# Lab notebook: a 69-residue minibinder against a phosphopantetheinyl transferase family protein

The target was a 4'-phosphopantetheinyl transferase family protein from unclassified *Dysgonomonas*; the sequence may be one domain of it.

Target sequence: MLIRKEKYDTTHLAIWKIDESREELFSMLENKSFLQKDVLLVSSEAKQTEKLAVRVLLKELLGKEVNIKYEVSGRPYLSDKSFHLSISHTKGFVAVILDKDKTVGIDIEKISDKVVRVRDRFVSDQEFIDPDNELIHLLLHWSAKETMYKIIDREGVDLKSDLQIHHFKPQQKGTFEAGEIKQTFTINYEVTEDFVLTWSTVHI

Starting binder sequence: MLSRPVLLLLFIRFVLDGYDYDFDGVEIDEDDIDNMDDDDLYEKYSDVIRGMNPYDGDELPEEILELFR

In silico complex, binder last:
């Protein structure tokens, strides 16, 4: 079901909580020809359900059904090129972000303490993790680095060594700075009971 | 093939999140994440990792995979 539909200037953002069966989501889409190759030929029911949920969410956001294509890098885009697009999913949720003119990135992460096990794989010694809020701060670091990767669109980027989250203390909602040596991003974020969300937009 | 460091972290994310994805029939030992360094993990699971899509975590479309054969 649609749990978030927001607009920030020219940017559109939406989140869908997956409570529906694959069959229920399929029934919400009228143009089955868009789905046959990209959704129905995928081997996993879980993958099919998430791909259907993304298309339902885009229909809600755009008021029409859309066809998704992929660049050689794997980056998704709308076949009519009406908007720049980023897609993210986590267990039980899908998120999309659209902008006509700006490059966009989004990431949604289900709250889980398993991220603590792998802290050293994505956080450098130069990055601050608040010991009083370790789990949420780690999830925001991971989420922001995935958001930035989707905007940077460069194959060799290493999330630990090439991307740095600047010092901040987590709130329920806000912004922080992050980036590479030559490019800095303002990362928008939100922390809910179920997930963290990060997103960013970059003028071309 | 070029190294894609982001894909290893995405692989770890999906394993730890407990996704019911069929990693192309490859059996994943979650303890490997704790016991192997990045190079060893990448080498052991390279076929799965190389097929992942860094932008939405799905498999790359077959027509894209064919370009790298």
């Amino acid at each position: 079901m649609l749990i978030r539909k927001e607009k920030y200037d020219t940017t559109h953002l939406a989140i869908w909580k997956i409570d529906e069966s694959r069959e229920e989501l399929f029934s919400m889409l009228e143009n089955k020809s868009f789905l046959q190759k990209d959704v129905l030929l995928v081997s996993s029911e879980a993958k099919q359900t998430e791909k259907l949920a993304v298309r339902v969410l885009l229909k809600e956001l755009l008021g029409k059904e859309v066809n998704i294509k992929y660049e050689v890098s794997g980056r998704p885009y709308l076949s009519d090129k009406s908007f720049h697009l980023s897609i993210s999913h986590t267990k039980g949720f899908v998120a999309v972000i659209l902008d006509k003119d700006k490059t966009v990135g989004i990431d949604i992460e289900k709250i889980s303490d398993k991220v603590v096990r792998v802290r050293d794989r994505f956080v450098s010694d130069q990055e601050f993790i608040d010991p009083d809020n370790e789990l949420i701060h780690l999830l925001l670091h991971w989420s922001a680095k995935e958001t930035m990767y989707k905007i940077i669109d460069r194959e060799g980027v290493d999330l630990k060594s090439d991307l740095q989250i600047h010092h901040f203390k987590p709130q329920q909602k806000g912004t922080f700075e992050a980036g590479e040596i030559k490019q800095t991003f303002t990362i928008n974020y939100e922390v809910t009971e179920d997930f963290v969300l990060t997103w960013s937009t970059v003028h071309i | 093939m070029l190294s894609r460091p982001v894909l290893l972290l995405l692989f770890i994310r999906f394993v730890l999140d407990g996704y019911d994805y069929d990693f192309d029939g490859v059996e994943i030992d979650e303890d490997d994440i704790d016991n192997m360094d990045d190079d060893d993990l990448y080498e052991k699971y390279s076929d799965v990792i190389r097929g992942m899509n860094p932008y939405d975590g799905d498999e790359l479309p077959e027509e894209i995979l064919e370009l790298f054969r």

Every structure here, and every rise, fall or tie in binding, is a computational estimate; nothing was measured.

## Helix 1, helix 2 and the 53–57 loop

The first candidate carried R13K, in the binder's helix 1, and D34K, in its helix 2. It was predicted to bind worse than the starting design, which stayed the baseline. R13 had formed salt bridges with the target's D107 and E109, hydrogen-bonded to the backbone of H89 and I108, and rested against W142. K13 kept W142 and the E109 bridge but lost the rest. D34 had formed a salt bridge with the target's R117, and K34 made no lasting contact. A likely reason is that D34K set a positive charge near a positive arginine, though the pair was not separated here.

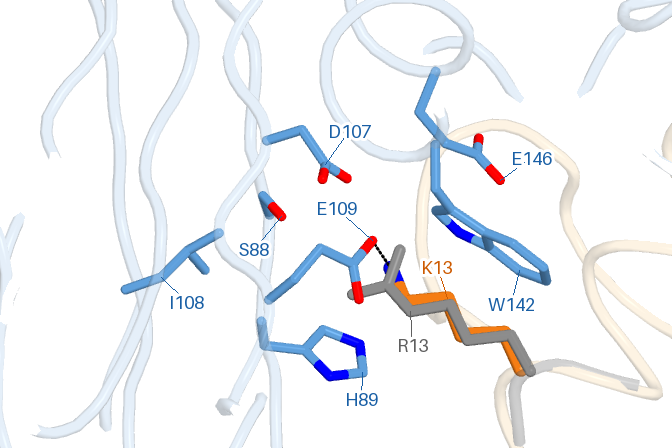
R13K, with the old side chain in gray, the new one in orange and target residues including D107, E109, W142 and E146 in blue. Throughout, dashed lines are the polar contacts of just the one model drawn; the text goes by what most predictions agree on, which may be fewer bonds.

The next candidate combined L10I, in helix 1, with N53D, in the loop before helix 4. Predicted binding was much weaker, and the baseline stood. The model did not settle on a placement for this variant, so there were no new contacts to compare. In the baseline, L10 only grazed the target's E146, while the side chain of N53 hydrogen-bonded to the backbone of G74 and lay against that glycine. L10I was a mild change between two greasy residues. N53D, which replaced a neutral amide with a charged acid, was the likelier source of trouble, but that is only an inference.

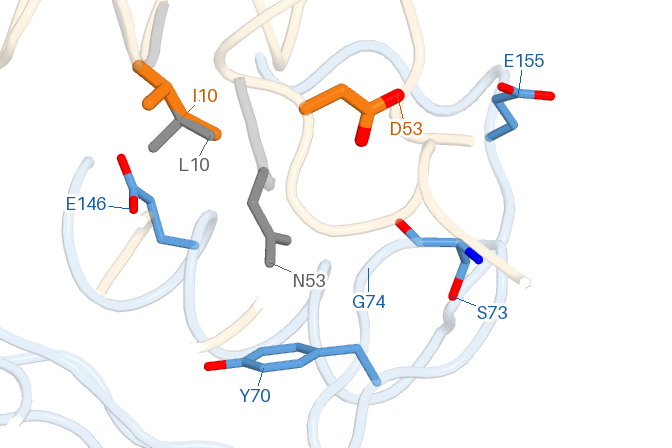
L10I and N53D laid onto the earlier design's pose, with the target's S73, G74 and E146 among the residues drawn.

Y55L and G57Y came next, both in that same loop. This candidate was far less likely to bind, by the model, and was not carried forward. Again no reliable placement emerged. Y55 had been one of the busiest residues in the baseline: it touched the target's S73, G74, R75, Y149, K150 and D153, hydrogen-bonded to D153, and held K150 through its own backbone. G57 had only brushed H89. Leucine has neither an aromatic ring nor a polar group to replace what tyrosine offered, which may explain much of the drop, although the bulky Y57 could have contributed.

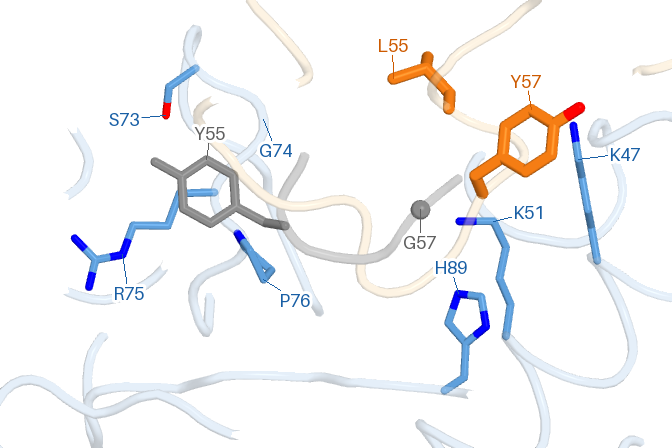
Y55L and G57Y laid onto the earlier design's pose, near the target's S73, G74, R75 and H89.

D34Q, in helix 2, was then paired with P54S, in the loop. The pair was expected to reduce affinity greatly, and the baseline was kept. The model gave no dependable pose here either. Before the change, D34 bridged to the target's R117 and P54 sat against Y149. Glutamine is polar but uncharged, so it could not have restored the salt bridge; that is a plausible reason for the loss, with P54S as an unresolved partner.

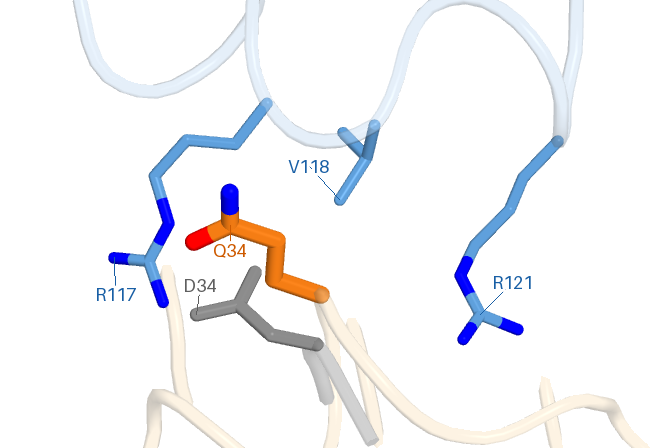
D34Q laid onto the earlier design's pose, with the target's R117, V118 and R121.

## The outer face of helix 1 and the loop beside G74

The following candidate held V6I, in helix 1, and E63D, in helix 4. Its predicted binding was about level with the baseline, which was retained. I6 touched the same target residues as V6 had, Y149 and L159, as might be expected from two similar greasy side chains. E63 had formed a salt bridge with the target's K37, and the shorter D63 did not. The tie suggests that this outlying bridge added little, unless two small effects cancelled.

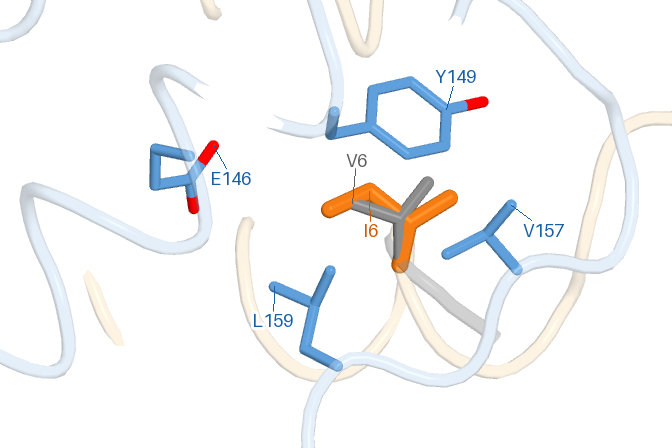
V6I beside the target's E146, Y149, V157 and L159.

N53F and L60M, both in the loop before helix 4, were tried together. They were expected to hurt binding, and the baseline did not change. F53 lost the hydrogen bond to the G74 backbone and found no lasting contact, while M60 settled against the target's S73, where L60 had made only slight contact. The binder also moved: V6 came away from Y149 and L159, and L9 from R121, while L9 reached Y149, I12 reached W142 and V15 reached V118. Phenylalanine's side chain cannot hydrogen-bond as asparagine's did, a probable part of the cost.

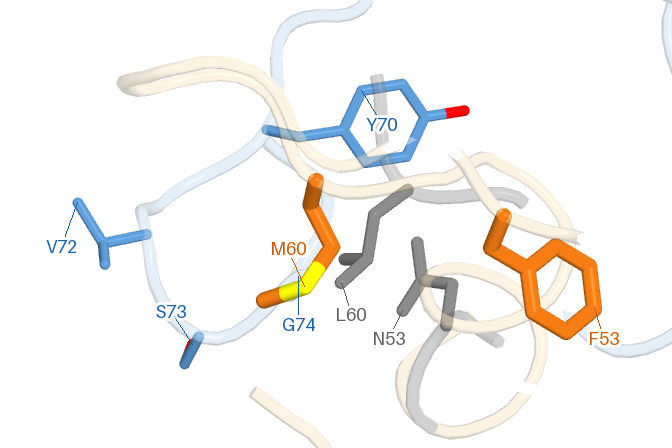
N53F and L60M near the target's Y70, V72, S73 and G74.

## Charge along helix 1

R13K returned, this time with D17Q, near the end of helix 1. The combination was predicted to bind better than the starting design, and it became the new baseline. K13 bridged to the target's D107, E109 and E146 and still rested against W142, though it no longer hydrogen-bonded to the backbone of H89 and I108. D17 had sat close to E109, acid beside acid. Q17 instead hydrogen-bonded to T90 and E109. Relief of that repulsion is a reasonable explanation, but the two mutations were never tested apart.

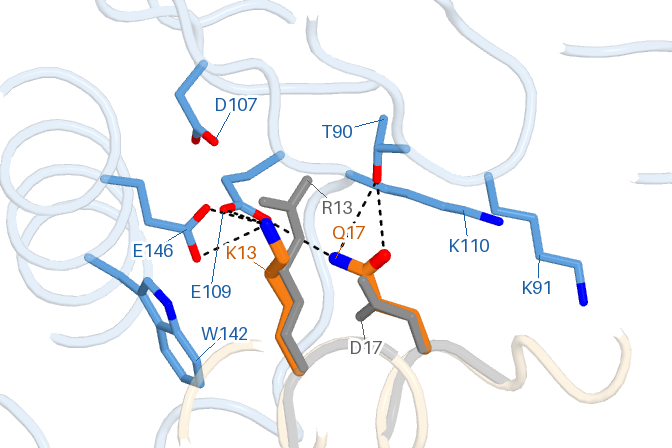
R13K and D17Q near the target's T90, D107, E109, W142 and E146.

On this baseline, the next candidate tried L9F, in helix 1, with D34K, in helix 2. Predicted binding was much weaker, so neither mutation was kept. F9 reached the target's W142 and E146 while holding F122 and L159, but it let go of R121. K34 lost the salt bridge to R117, and the binder's neighboring E30 no longer lay against that arginine. The second appearance of D34K in a weaker candidate fits the idea that a positive charge is unwelcome near R117, though L9F may have played a part.

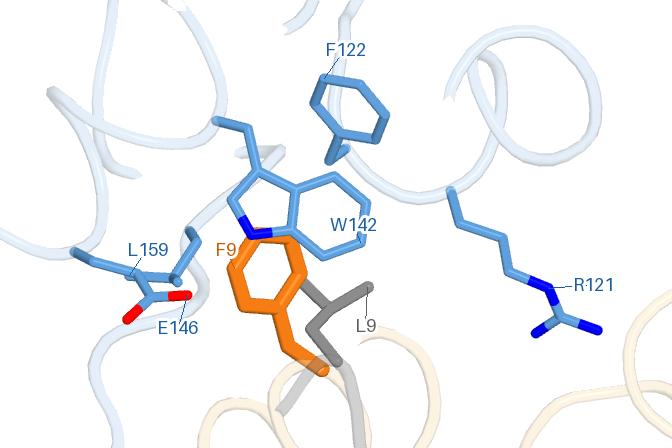
L9F near the target's R121, F122, W142, E146 and L159.

L8K was then combined with G18S, at the two ends of helix 1's central stretch. The model expected this pair to enhance affinity, and it was carried forward into a new baseline. L8 had made no lasting contact. K8 formed a salt bridge with the target's D158, lay along R121 and hydrogen-bonded to its backbone. At the other position, the backbone hydrogen bond from G18 to K91 was lost, and S18 offered nothing in return. The opposite charges of K8 and D158 are the most natural explanation for the gain. V6 lost Y149 and L159 in the same model, while L9 gained Y149.

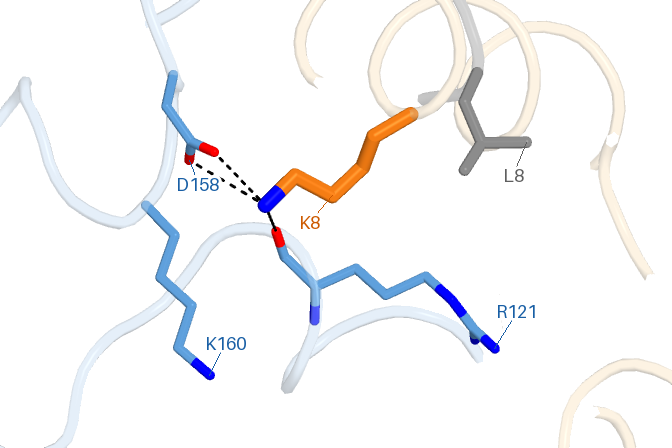
L8K beside the target's R121, D158 and K160.

## The greasy core of helix 1 and its flanks

I12V, in helix 1, and D37S, in the loop after helix 2, made up the next candidate. By the model it was neither more nor less likely to bind, and the baseline was left alone. V12 still touched the target's V118, R121 and W142 and gave up only F122. Position 37 had no lasting contact before or after. K8 lost its hydrogen bond to the R121 backbone, apparently at no net cost. Valine is smaller than isoleucine but just as greasy, which may be why the swap was tolerated.

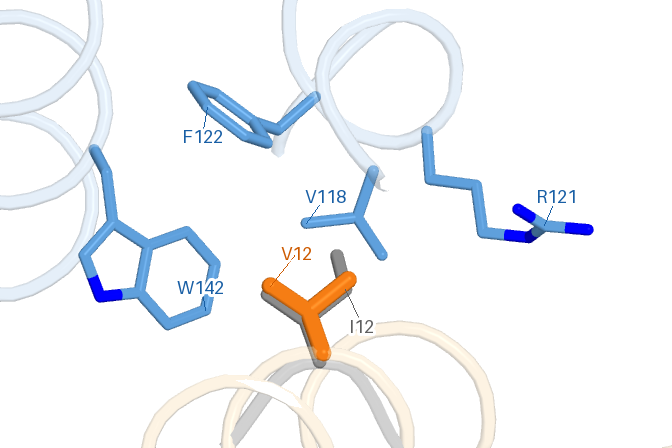
I12V among the target's V118, R121, F122 and W142.

K8L and K13R followed, restoring the starting residues at both helix 1 positions while Q17 and S18 stayed. Predicted binding fell sharply, and the lysines remained in the baseline. L8 lost the D158 bridge and every contact with R121. R13 regained the target's D107 and E109, together with the backbone of H89 and I108, but gave up the bridge to E146 that K13 had held. The binder's position changed as well, with L9 leaving Y149 and P5 leaving G156. The missing positive charge opposite D158 probably mattered, but K13R could share the blame.

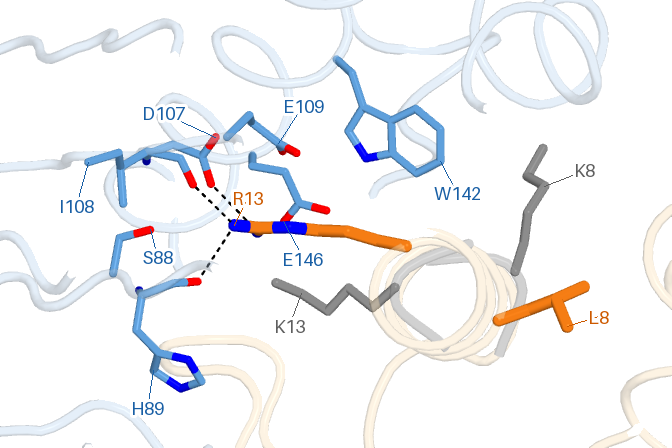
K8L and K13R, with the target's H89, D107, E109, W142 and E146 among the residues drawn.

L9F was tried again, now with Y19D, in the loop after helix 1. The outcome was a near tie with the baseline, which was kept. F9 held the target's Y149 and L159 and added W142 and E146. D19 stayed against K114 and formed a salt bridge with it, as opposite charges would allow. S18 also hydrogen-bonded to K114. The contacts do not explain why these additions brought no predicted gain.

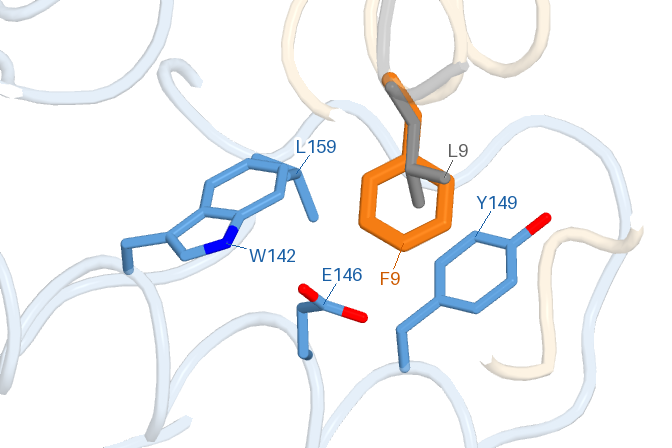
L9F near the target's W142, E146, Y149 and L159.

## Tyrosine 55, asparagine 53 and the edges of helix 1

Q17R, near the end of helix 1, was paired with Y55M, in the loop. The candidate was predicted to bind far worse, and the baseline held. The model could not place it reliably. Q17 had by then made only passing contact with the target's K47, whereas Y55 still held its broad set of neighbors and its hydrogen bond to D153. Methionine, like leucine before it, has no ring and cannot make that hydrogen bond. This is a likely cause, though R17 also brought a positive charge near K47.

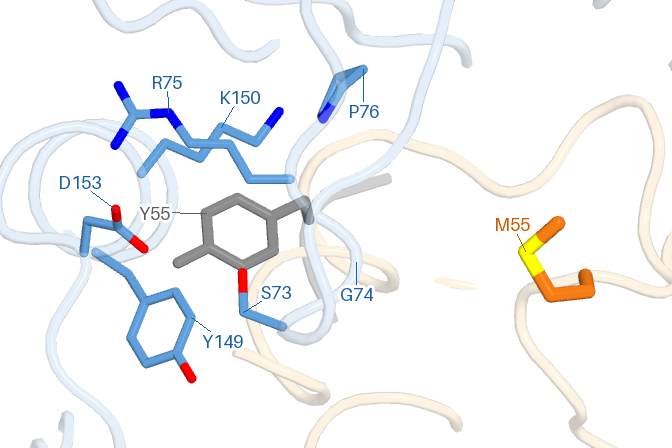
Y55M laid onto the earlier design's pose, with the target's S73, G74, R75, Y149, K150 and D153.

D34E, in helix 2, and N53Y, in the loop, came next. Together they were expected to weaken binding greatly, and neither was adopted. E34 kept the salt bridge to the target's R117, as its matching charge would suggest. Y53 lost the G74 contacts and made no lasting ones of its own. Nearby, Y55 lost its contact with Y149 and its backbone hydrogen bond to K150. The larger side chain at position 53 may have disturbed this loop, but D34E cannot be cleared.

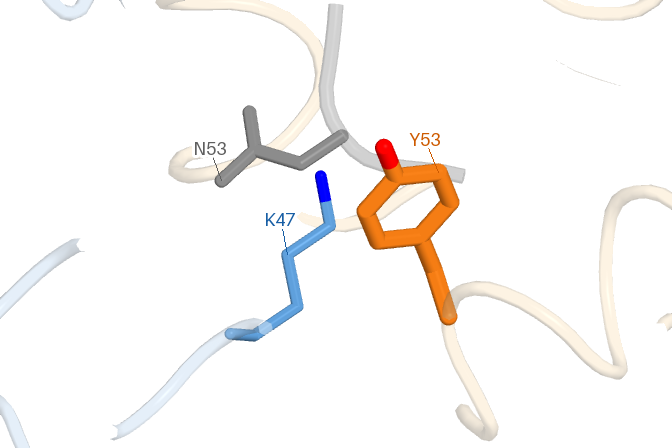
N53Y, with the old binder laid onto the new pose, near the target's K47.

The last candidate joined P5S and L16Y, at opposite ends of helix 1. Its predicted binding was much weaker, and the baseline stood. S5 kept the target's G156 and D158 and added hydrogen bonds to both. Y16 held V115 and W142, reached S112 and L139, and hydrogen-bonded to the backbone of K110, but left K114. Elsewhere, Y21 lost A46 and G57 lost its backbone hydrogen bond to K47. The larger tyrosine may have pushed the helix out of a good fit; the new contacts alone would not have suggested so large a drop.

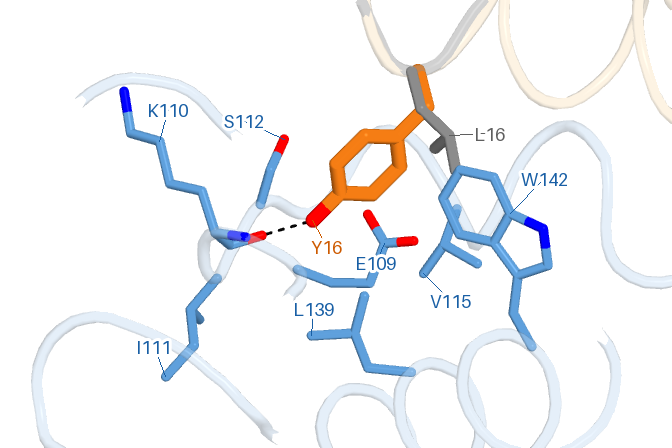
L16Y among the target's K110, S112, V115, L139 and W142.

## The final design

The overall best was the baseline carrying L8K, R13K, D17Q and G18S. It was predicted to bind far better than the starting design.

Final binder sequence: MLSRPVLKLLFIKFVLQSYDYDFDGVEIDEDDIDNMDDDDLYEKYSDVIRGMNPYDGDELPEEILELFR

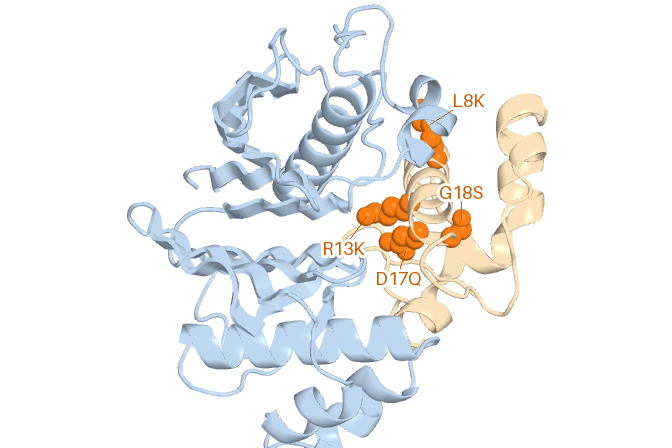
The whole final complex, with the target in pale blue, the binder in pale orange and the side chains that differ from the start as orange spheres.

## What this target wants from a binder

The predictions favored a helix 1 that was greasy at its core and positive where it met target acids. Lysine at position 8 suited D158. Lysine at 13 suited the acidic group of D107, E109 and E146, but it succeeded only alongside D17Q, so a neutral residue at 17 was favored with it. The value of G18S remained unclear. Positions 6, 9 and 12 wanted greasy side chains and allowed some choice among them, although L9F tied in one pairing and failed in another. Leucine was favored at 16, with the caution that L16Y was tested only beside P5S.

Helix 2 faced the target's basic side. Position 34 favored an acid near R117: lysine and glutamine appeared only in weaker candidates, and glutamate kept the bridge but was never tested without N53Y. The binder's E30 and D38 also bridged to basic target residues in the final model, though neither was varied.

In the loop, the predictions favored tyrosine at 55, for its ring and its hydrogen bond to D153, and asparagine at 53, for its hold on G74. Every replacement at either position came with weaker predicted binding, but always beside a second mutation. The changes to avoid first are therefore a positive charge near R117, an acid at 17 facing E109, a greasy replacement for Y55, and an acidic or bulky aromatic residue in place of N53.